# Reading a minibinder interface on an archaeal histidine kinase

A loop tryptophan, with its broad indole ring, is the landmark of this site on an archaeal histidine kinase. A tyrosine, a helix end and a glycine-containing loop lie around it.

Target sequence: MASRDEIADLLRLDDERFRARFPSVLDADEYDAGRATRLADGEPAPDDDFGDFDDLDNDRGGIGGRERALIRRIRVLDGSPLGITLTGPAYADNPLVYADRTFRELTGYALDELRGHNLRLLQGEATESEPVATLAAALSAWNRATVTLTNYRADGTTFRNRVSIVPVTDDGGTVVNWIGLQRAVE

Starting minibinder, 91 residues: SKEREKEKRMREFERELQKLYRKAKGIPDPDPEEVAEALAKIIQKYLSDMSKEERQEILRELVEKFANVLGFNQEEREKMEKELQEELKKL

In silico complex, binder last:
Amino acid sequence: MASRDEIADLLRLDDERFRARFPSVLDADEYDAGRATRLADGEPAPDDDFGDFDDLDNDRGGIGGRERALIRRIRVLDGSPLGITLTGPAYADNPLVYADRTFRELTGYALDELRGHNLRLLQGEATESEPVATLAAALSAWNRATVTLTNYRADGTTFRNRVSIVPVTDDGGTVVNWIGLQRAVE
Amino acid sequence: SKEREKEKRMREFERELQKLYRKAKGIPDPDPEEVAEALAKIIQKYLSDMSKEERQEILRELVEKFANVLGFNQEEREKMEKELQEELKKL
């Protein structure tokens, strides 16, 4: 089973390298074979809520080609036990751009309820201050981090979320987005 | 549109902050005063449409963040704070 670091590193590859590498890294049950095939052909995925934000790319503050390609690769991994999110840019307070089906099921939020918001929206009174500070420090230093913290679902119940954040760079090495990898523990 | 131009300027601002961080991190003993001055110049260049008060608040926040991510000790933070006070007057 691929580690969080291996999954994040795969997602950060371009489509060609992602396609060449994922069969050697992922087990067959960690990806969607149909979407992987369509990625190689350049075709859009036909079977999910990708269209929820597609009409909006010109006016939604830039779901550009790089972000759309990231989302296509994230959707290849849909059905895995990790919830995967894409956020950014930092100057807009790291708003959520995309959340996969696993994350939406885990938290109970629809994509429209998440999009545009910073994921601190999952935090509340029971959320521990130390892991929050660790995430903030990693964001400020453009570094990876993994923490476990208490989050709230849409219905107000809590869960223990093991969260990894991983910076994503453009061609010039500038961090422009963040991948989040989440799983409920205990 | 004006919104797209502002977004482009903010992307450039963020890019320049990261360039400064990478440059300073790659130097064994970065000069805290030069980092503070560079931050102020980036704010002046890319955030000129903000109020003076907003630019000053952003500079204070960035100086604190950079002191933390660069691991400045107390003496280095004092030098950085001295330069911060000079740069606040210029904004």
């Amino acid at each position: 089973m691929a580690s969080r670091d291996e999954i994040a590193d795969l997602l950060r590859l371009d489509d060609e390298r992602f396609r060449a590498r994922f069969p050697s890294v992922l087990d067959a049950d960690e990806y969607d074979a149909g979407r992987a095939t369509r990625l190689a052909d350049g075709e859009p995925a036909p079977d999910d809520d990708f269209g929820d934000f597609d009409d909006l790319d010109n006016d939604r503050g830039g779901i550009g080609g790089r972000e759309r390609a990231l989302i296509r690769r994230i959707r290849v991994l849909d059905g895995s036990p990790l919830g995967i999110t894409l956020t950014g840019p930092a100057y807009a307070d790291n708003p959520l751009v995309y959340a996969d089906r696993t994350f939406r099921e885990l938290t109970g939020y629809a994509l429209d309820e998440l999009r545009g918001h910073n994921l601190r929206l999952l935090q509340g009174e029971a959320t521990e201050s130390e892991p929050v500070a660790t995430l903030a420090a990693a964001l400020s230093a453009w570094n990876r981090a993994t923490v476990t913290l208490t989050n709230y679902r849409a219905d107000g119940t809590t869960f223990r979320n093991r969260v990894s954040i991983v910076p994503v760079t453009d061609d010039g090495g500038t961090v422009v987005n963040w991948i989040g990898l989440q799983r409920a523990v205990e | 549109s004006k919104e797209r131009e502002k977004e482009k300027r903010m992307r450039e601002f963020e890019r320049e902050l990261q360039k400064l961080y990478r440059k300073a991190k790659g130097i064994p003993d970065p000069d805290p005063e030069e980092v503070a001055e560079a931050l102020a110049k980036i704010i002046q260049k890319y955030l000129s449409d903000m109020s003076k008060e907003e630019r000053q608040e952003i500079l204070r926040e960035l100086v604190e963040k950079f002191a933390n991510v660069l691991g400045f000790n107390q003496e280095e933070r004092e030098k950085m704070e001295k330069e911060l006070q000079e740069e606040l007057k210029k904004l």

Every structure and binding outcome here comes from computation, and none from measurement.

At the start, binder helix 1 lays M10, R11 and E14 against target Y91, R15 against target T174, and Q18 and Y21 against target W142. Binder Q18 and R22 hydrogen-bond to the target's loop backbone, while V69 in helix 3 meets target S140 and A141.

## Round 1

Q: My budget covers only variants predicted to bind better. Does V69I/Q85E qualify?

A: It qualifies; predicted binding goes up. In helix 3, isoleucine keeps valine's contacts with target S140 and A141, and its extra carbon may fill the space better. Position 85, in helix 4, has no lasting target contact either way, but neither mutation can be credited separately. Both carry forward.

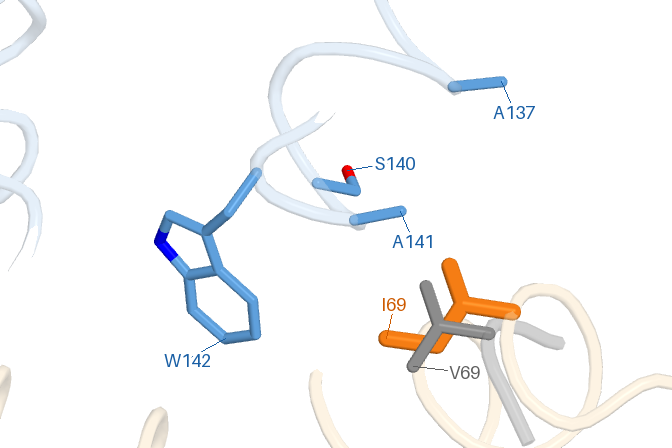
V69I near target A137, S140, A141 and W142, with the old side chain gray, the new one orange and target residues blue. These views use one predicted model apiece and draw its polar contacts as dashes; the text goes by what most predictions agree on, which may be fewer bonds.

## Round 2

Q: Could K65R give the binder a tighter predicted hold?

A: Yes, the modelled hold is tighter. Lysine in helix 3 only grazes target S140, whereas arginine hydrogen-bonds to its backbone and rests against both S140 and W142. The flat guanidinium group plausibly suits a backbone carbonyl beside an aromatic ring. Binder E14 also trades its contact with target Y91 for a hydrogen bond to W142. K65R is kept.

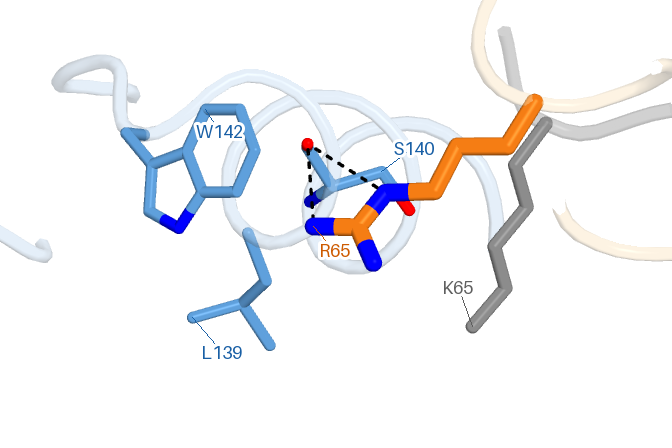
K65R beside target L139, S140 and W142.

## Round 3

Q: Should I prioritize E14K when choosing binders to make?

A: No; predicted binding falls sharply. Glutamate in helix 1 hydrogen-bonds to target W142, but with lysine the binder cannot be placed reliably. Lysine reverses the charge and cannot accept a hydrogen bond, either of which may matter.

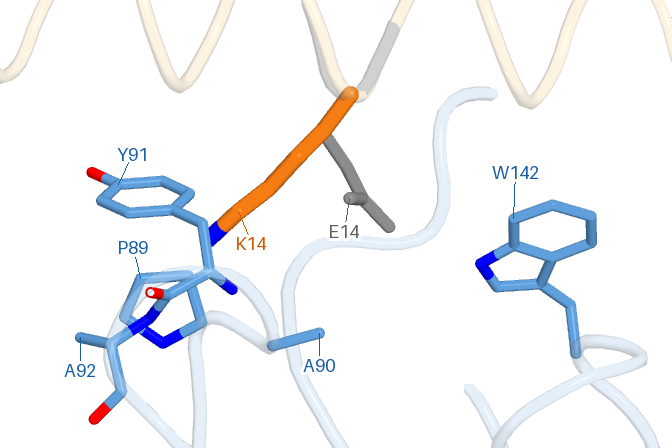
E14K overlaid on the earlier pose, near target A90, Y91 and W142.

## Round 4

Q: Does Q18D earn a place in a budget reserved for predicted gains?

A: It doesn't; computed binding drops steeply, leaving the binder's placement uncertain. Glutamine in helix 1 nestles among target W142, T174 and V175 and hydrogen-bonds to the V175 backbone. Aspartate is shorter, charged and lacks the amide donor, so it probably cannot reproduce that fit.

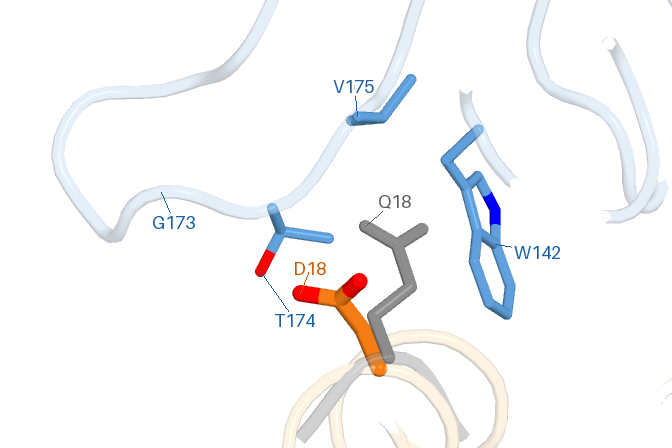
Q18D overlaid on the earlier pose, near target W142, T174 and V175.

## Round 5

Q: Might E14D tighten the modelled grip?

A: Yes, a tighter grip is predicted. The shorter acid gives up the hydrogen bond to target W142 and settles against Y91. That bond therefore appears dispensable, and a compact carboxylate may simply fit better. E14D joins the best design so far.

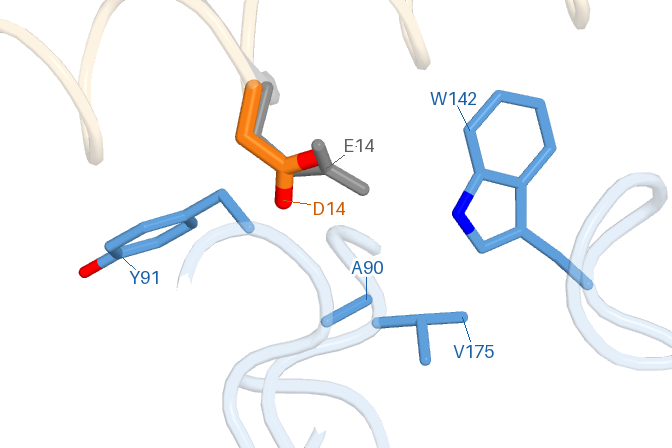
E14D among target A90, Y91, W142 and V175.

## Round 6

Q: Does M10V deserve priority?

A: Not particularly; predicted binding is about unchanged. Valine, like methionine, touches target Y91 from helix 1, suggesting that a smaller side chain suffices. Binder R22 gains packing against target G173, while binder I69 loses touch with target S140. M10 stays.

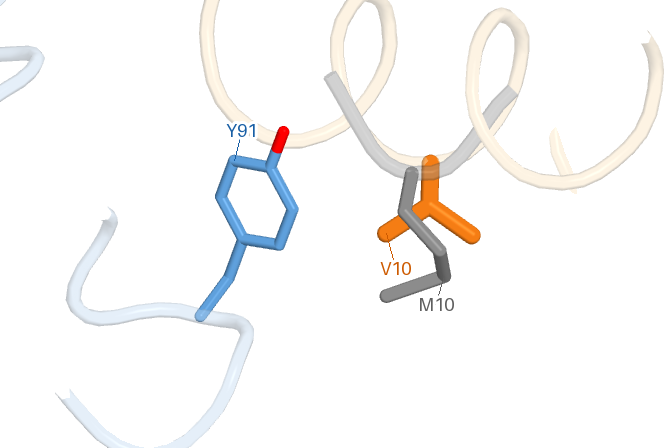
M10V beside target Y91.

## Round 7

Q: If I fund only predicted improvements, does M10L make the cut?

A: It doesn't; computed binding is essentially flat. Leucine also leans on target Y91, whose ring seems indifferent to the shape of this hydrocarbon neighbor. The mutation is not kept.

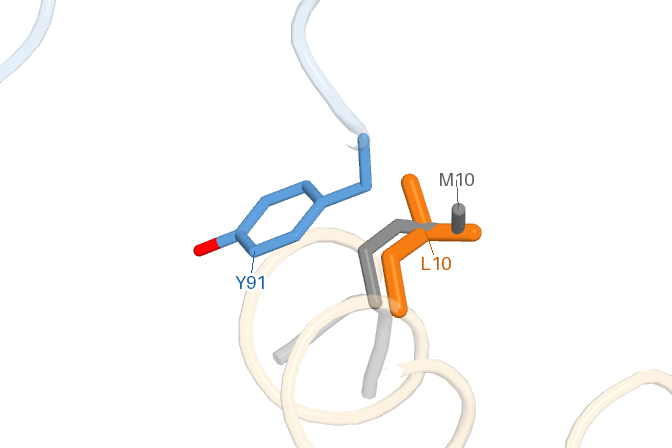
M10L next to target Y91.

## Round 8

Q: Could Q18I strengthen the predicted hold?

A: No, the modelled hold is far looser. The binder adopts a different pose, with position 18 leaving target W142, T174 and V175 for Y109, E113, H117 and L121. Isoleucine's side chain cannot hydrogen-bond to the target backbone. Together with Q18D, this suggests that glutamine's reach and amide help locate the binder.

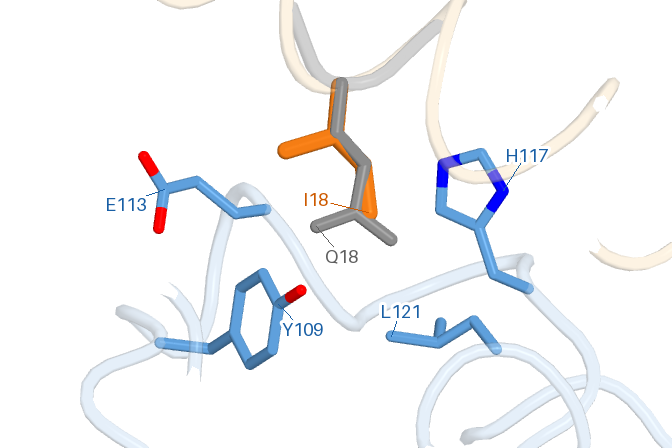
Q18I near target Y109, E113, H117 and L121, with the earlier binder overlaid on the variant's pose.

## Round 9

Q: Should D14I move up my list?

A: No, move it down; expected binding falls a long way. Isoleucine still touches target Y91 and adds T174, but binder R22 and R65 lose their hydrogen bonds to the target backbone. Binder R11 leaves target Y91 for V176 and a salt bridge with D170, coming close to the like charge of target R66. A branched, nonpolar residue at 14 seems to unsettle the wider interface.

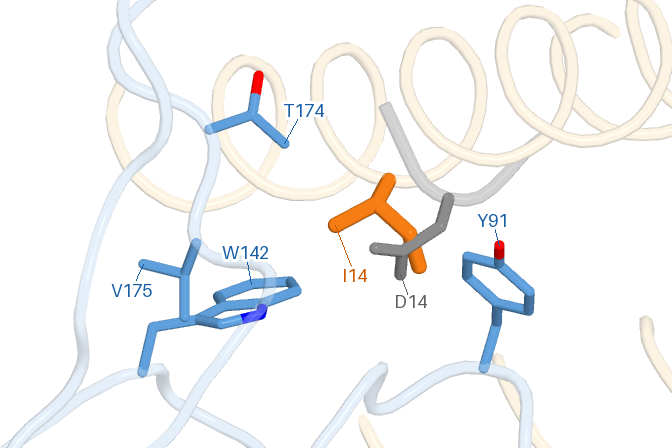
D14I among target Y91, W142, T174 and V175.

## Round 10

Q: Is F66V worth a slot meant for stronger predicted binders?

A: It isn't; modelled binding goes far down. Phenylalanine in helix 3 only brushes target W142, and valine makes no lasting target contact. Binder I69 also slips off target S140, but that happens harmlessly with M10V. These contacts hardly explain the drop; perhaps the ring supports the binder's own helix packing.

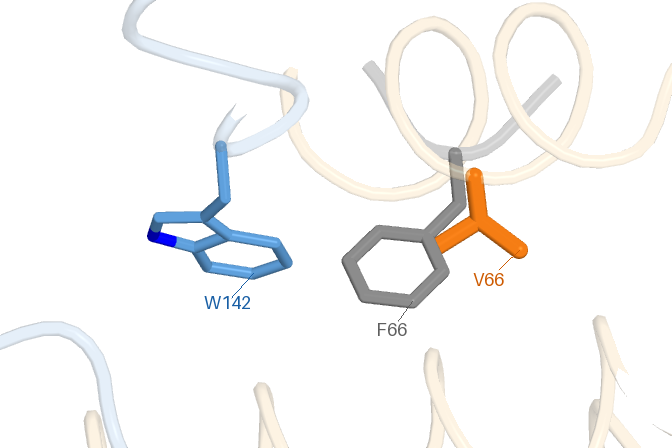
F66V near target W142.

## Round 11

Q: Would R22G/F66I make the computed grip firmer?

A: No, a much looser grip is predicted. Glycine in helix 1 loses arginine's hydrogen bond to the target G173 backbone, isoleucine loses the light touch on target W142, and binder I69 parts from target S140. Glycine's flexibility and the missing ring could both contribute, but their effects cannot be separated.

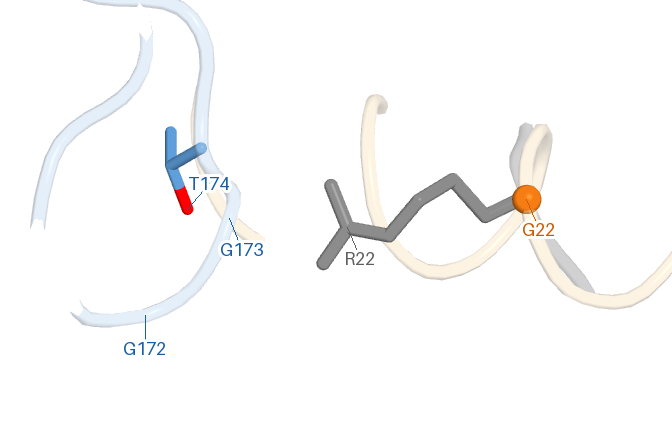
R22G beside target G172, G173 and T174.

## Round 12

Q: Is there reason to make E7Y/R11Y first?

A: No particular reason; predicted binding stays similar. Both helix 1 positions keep touching target Y91. Position 7 loses its hydrogen bond to that tyrosine and reaches target R60, while Y11 adds target T174 and V176 and a hydrogen bond to D170. Binder L17 also meets target W142. The gains may merely offset what is lost, and neither mutation is kept.

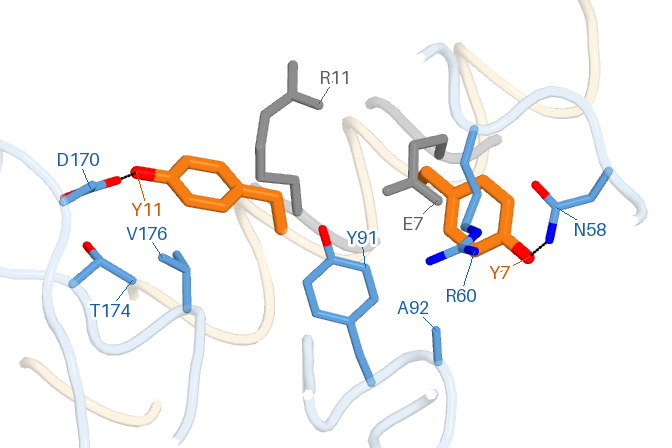
E7Y/R11Y among target R60, Y91, D170, T174 and V176.

## Round 13

Q: On a budget for predicted gains alone, does M10R qualify?

A: It doesn't; expected binding is about level. Arginine maintains the contact with target Y91, though binder I69 loses target S140. Position 10 apparently tolerates charge as well as changes in size. Methionine remains.

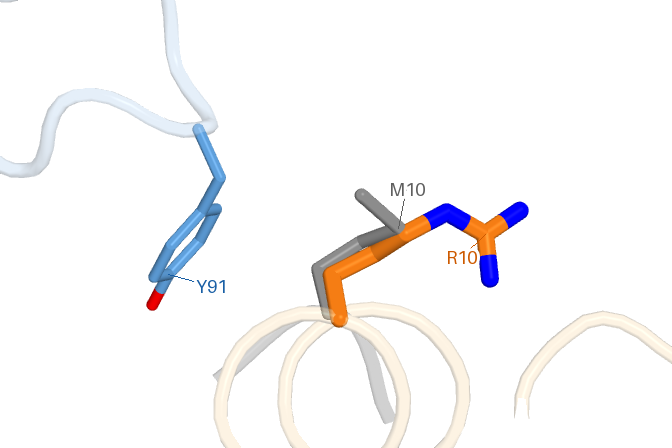
M10R alongside target Y91.

## Round 14

Q: Can I69M give a tighter modelled hold?

A: No, the predicted hold is looser. Isoleucine covers target S140 and A141, whereas methionine shifts to A141 and W142. Losing S140 costs little in other rounds, so a likelier cause is that a flexible chain fits this helix end less well than a compact, branched one.

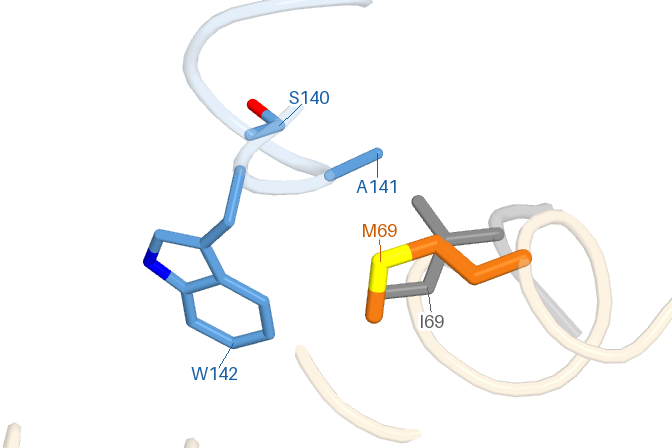
I69M near target S140, A141 and W142.

## Round 15

Q: Should I favor R22P for production?

A: No, deprioritize it; computed binding falls. The hydrogen bond to the target G173 backbone disappears, and new packing between binder F66 and target W142 does not appear to compensate. Proline may also distort helix 1.

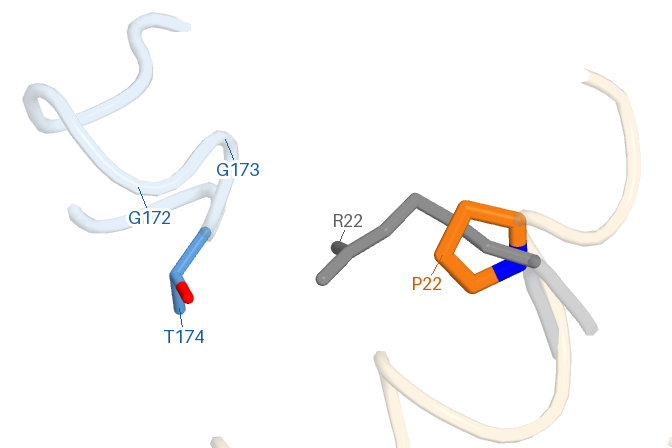
R22P beside target G172, G173 and T174.

## What this target wants

The best design overall comes from round 5, carries E14D/K65R/V69I/Q85E, and is predicted to bind far better than the start, with a confidently modelled interface.

Final sequence: SKEREKEKRMREFDRELQKLYRKAKGIPDPDPEEVAEALAKIIQKYLSDMSKEERQEILRELVERFANILGFNQEEREKMEKELEEELKKL

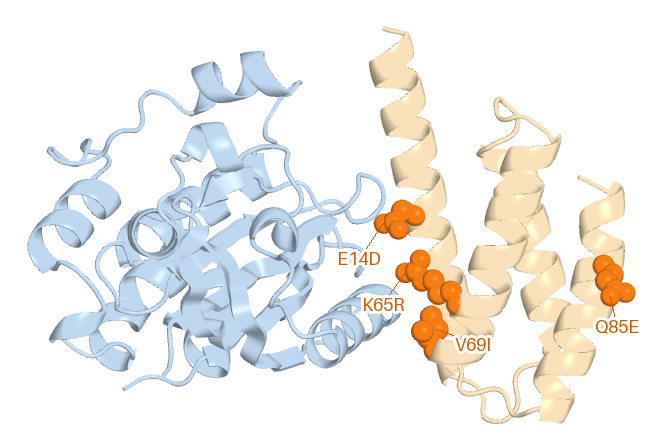
The whole final complex, with the target pale blue, the binder pale orange and side chains changed from the start as orange spheres.

The predictions favor long hydrogen-bond donors that reach the target's backbone: binder Q18 to target V175, R22 to G173, and R65 to S140. Binder Q18, Y21 and R65 also gather around target W142, while R15 rests on target T174 and the branched I69 covers target S140 and A141.

Target Y91 is met by binder E7, M10, R11 and D14. A short acid is favored at 14, whereas 10 accepts varied side chains, and 7 and 11 tolerate a pair of tyrosines without benefit.

The predictions argue against lysine or isoleucine at binder position 14, aspartate or isoleucine at 18, helix breakers at 22, and methionine at 69. They also favor keeping the aromatic F66, however little of the target it touches.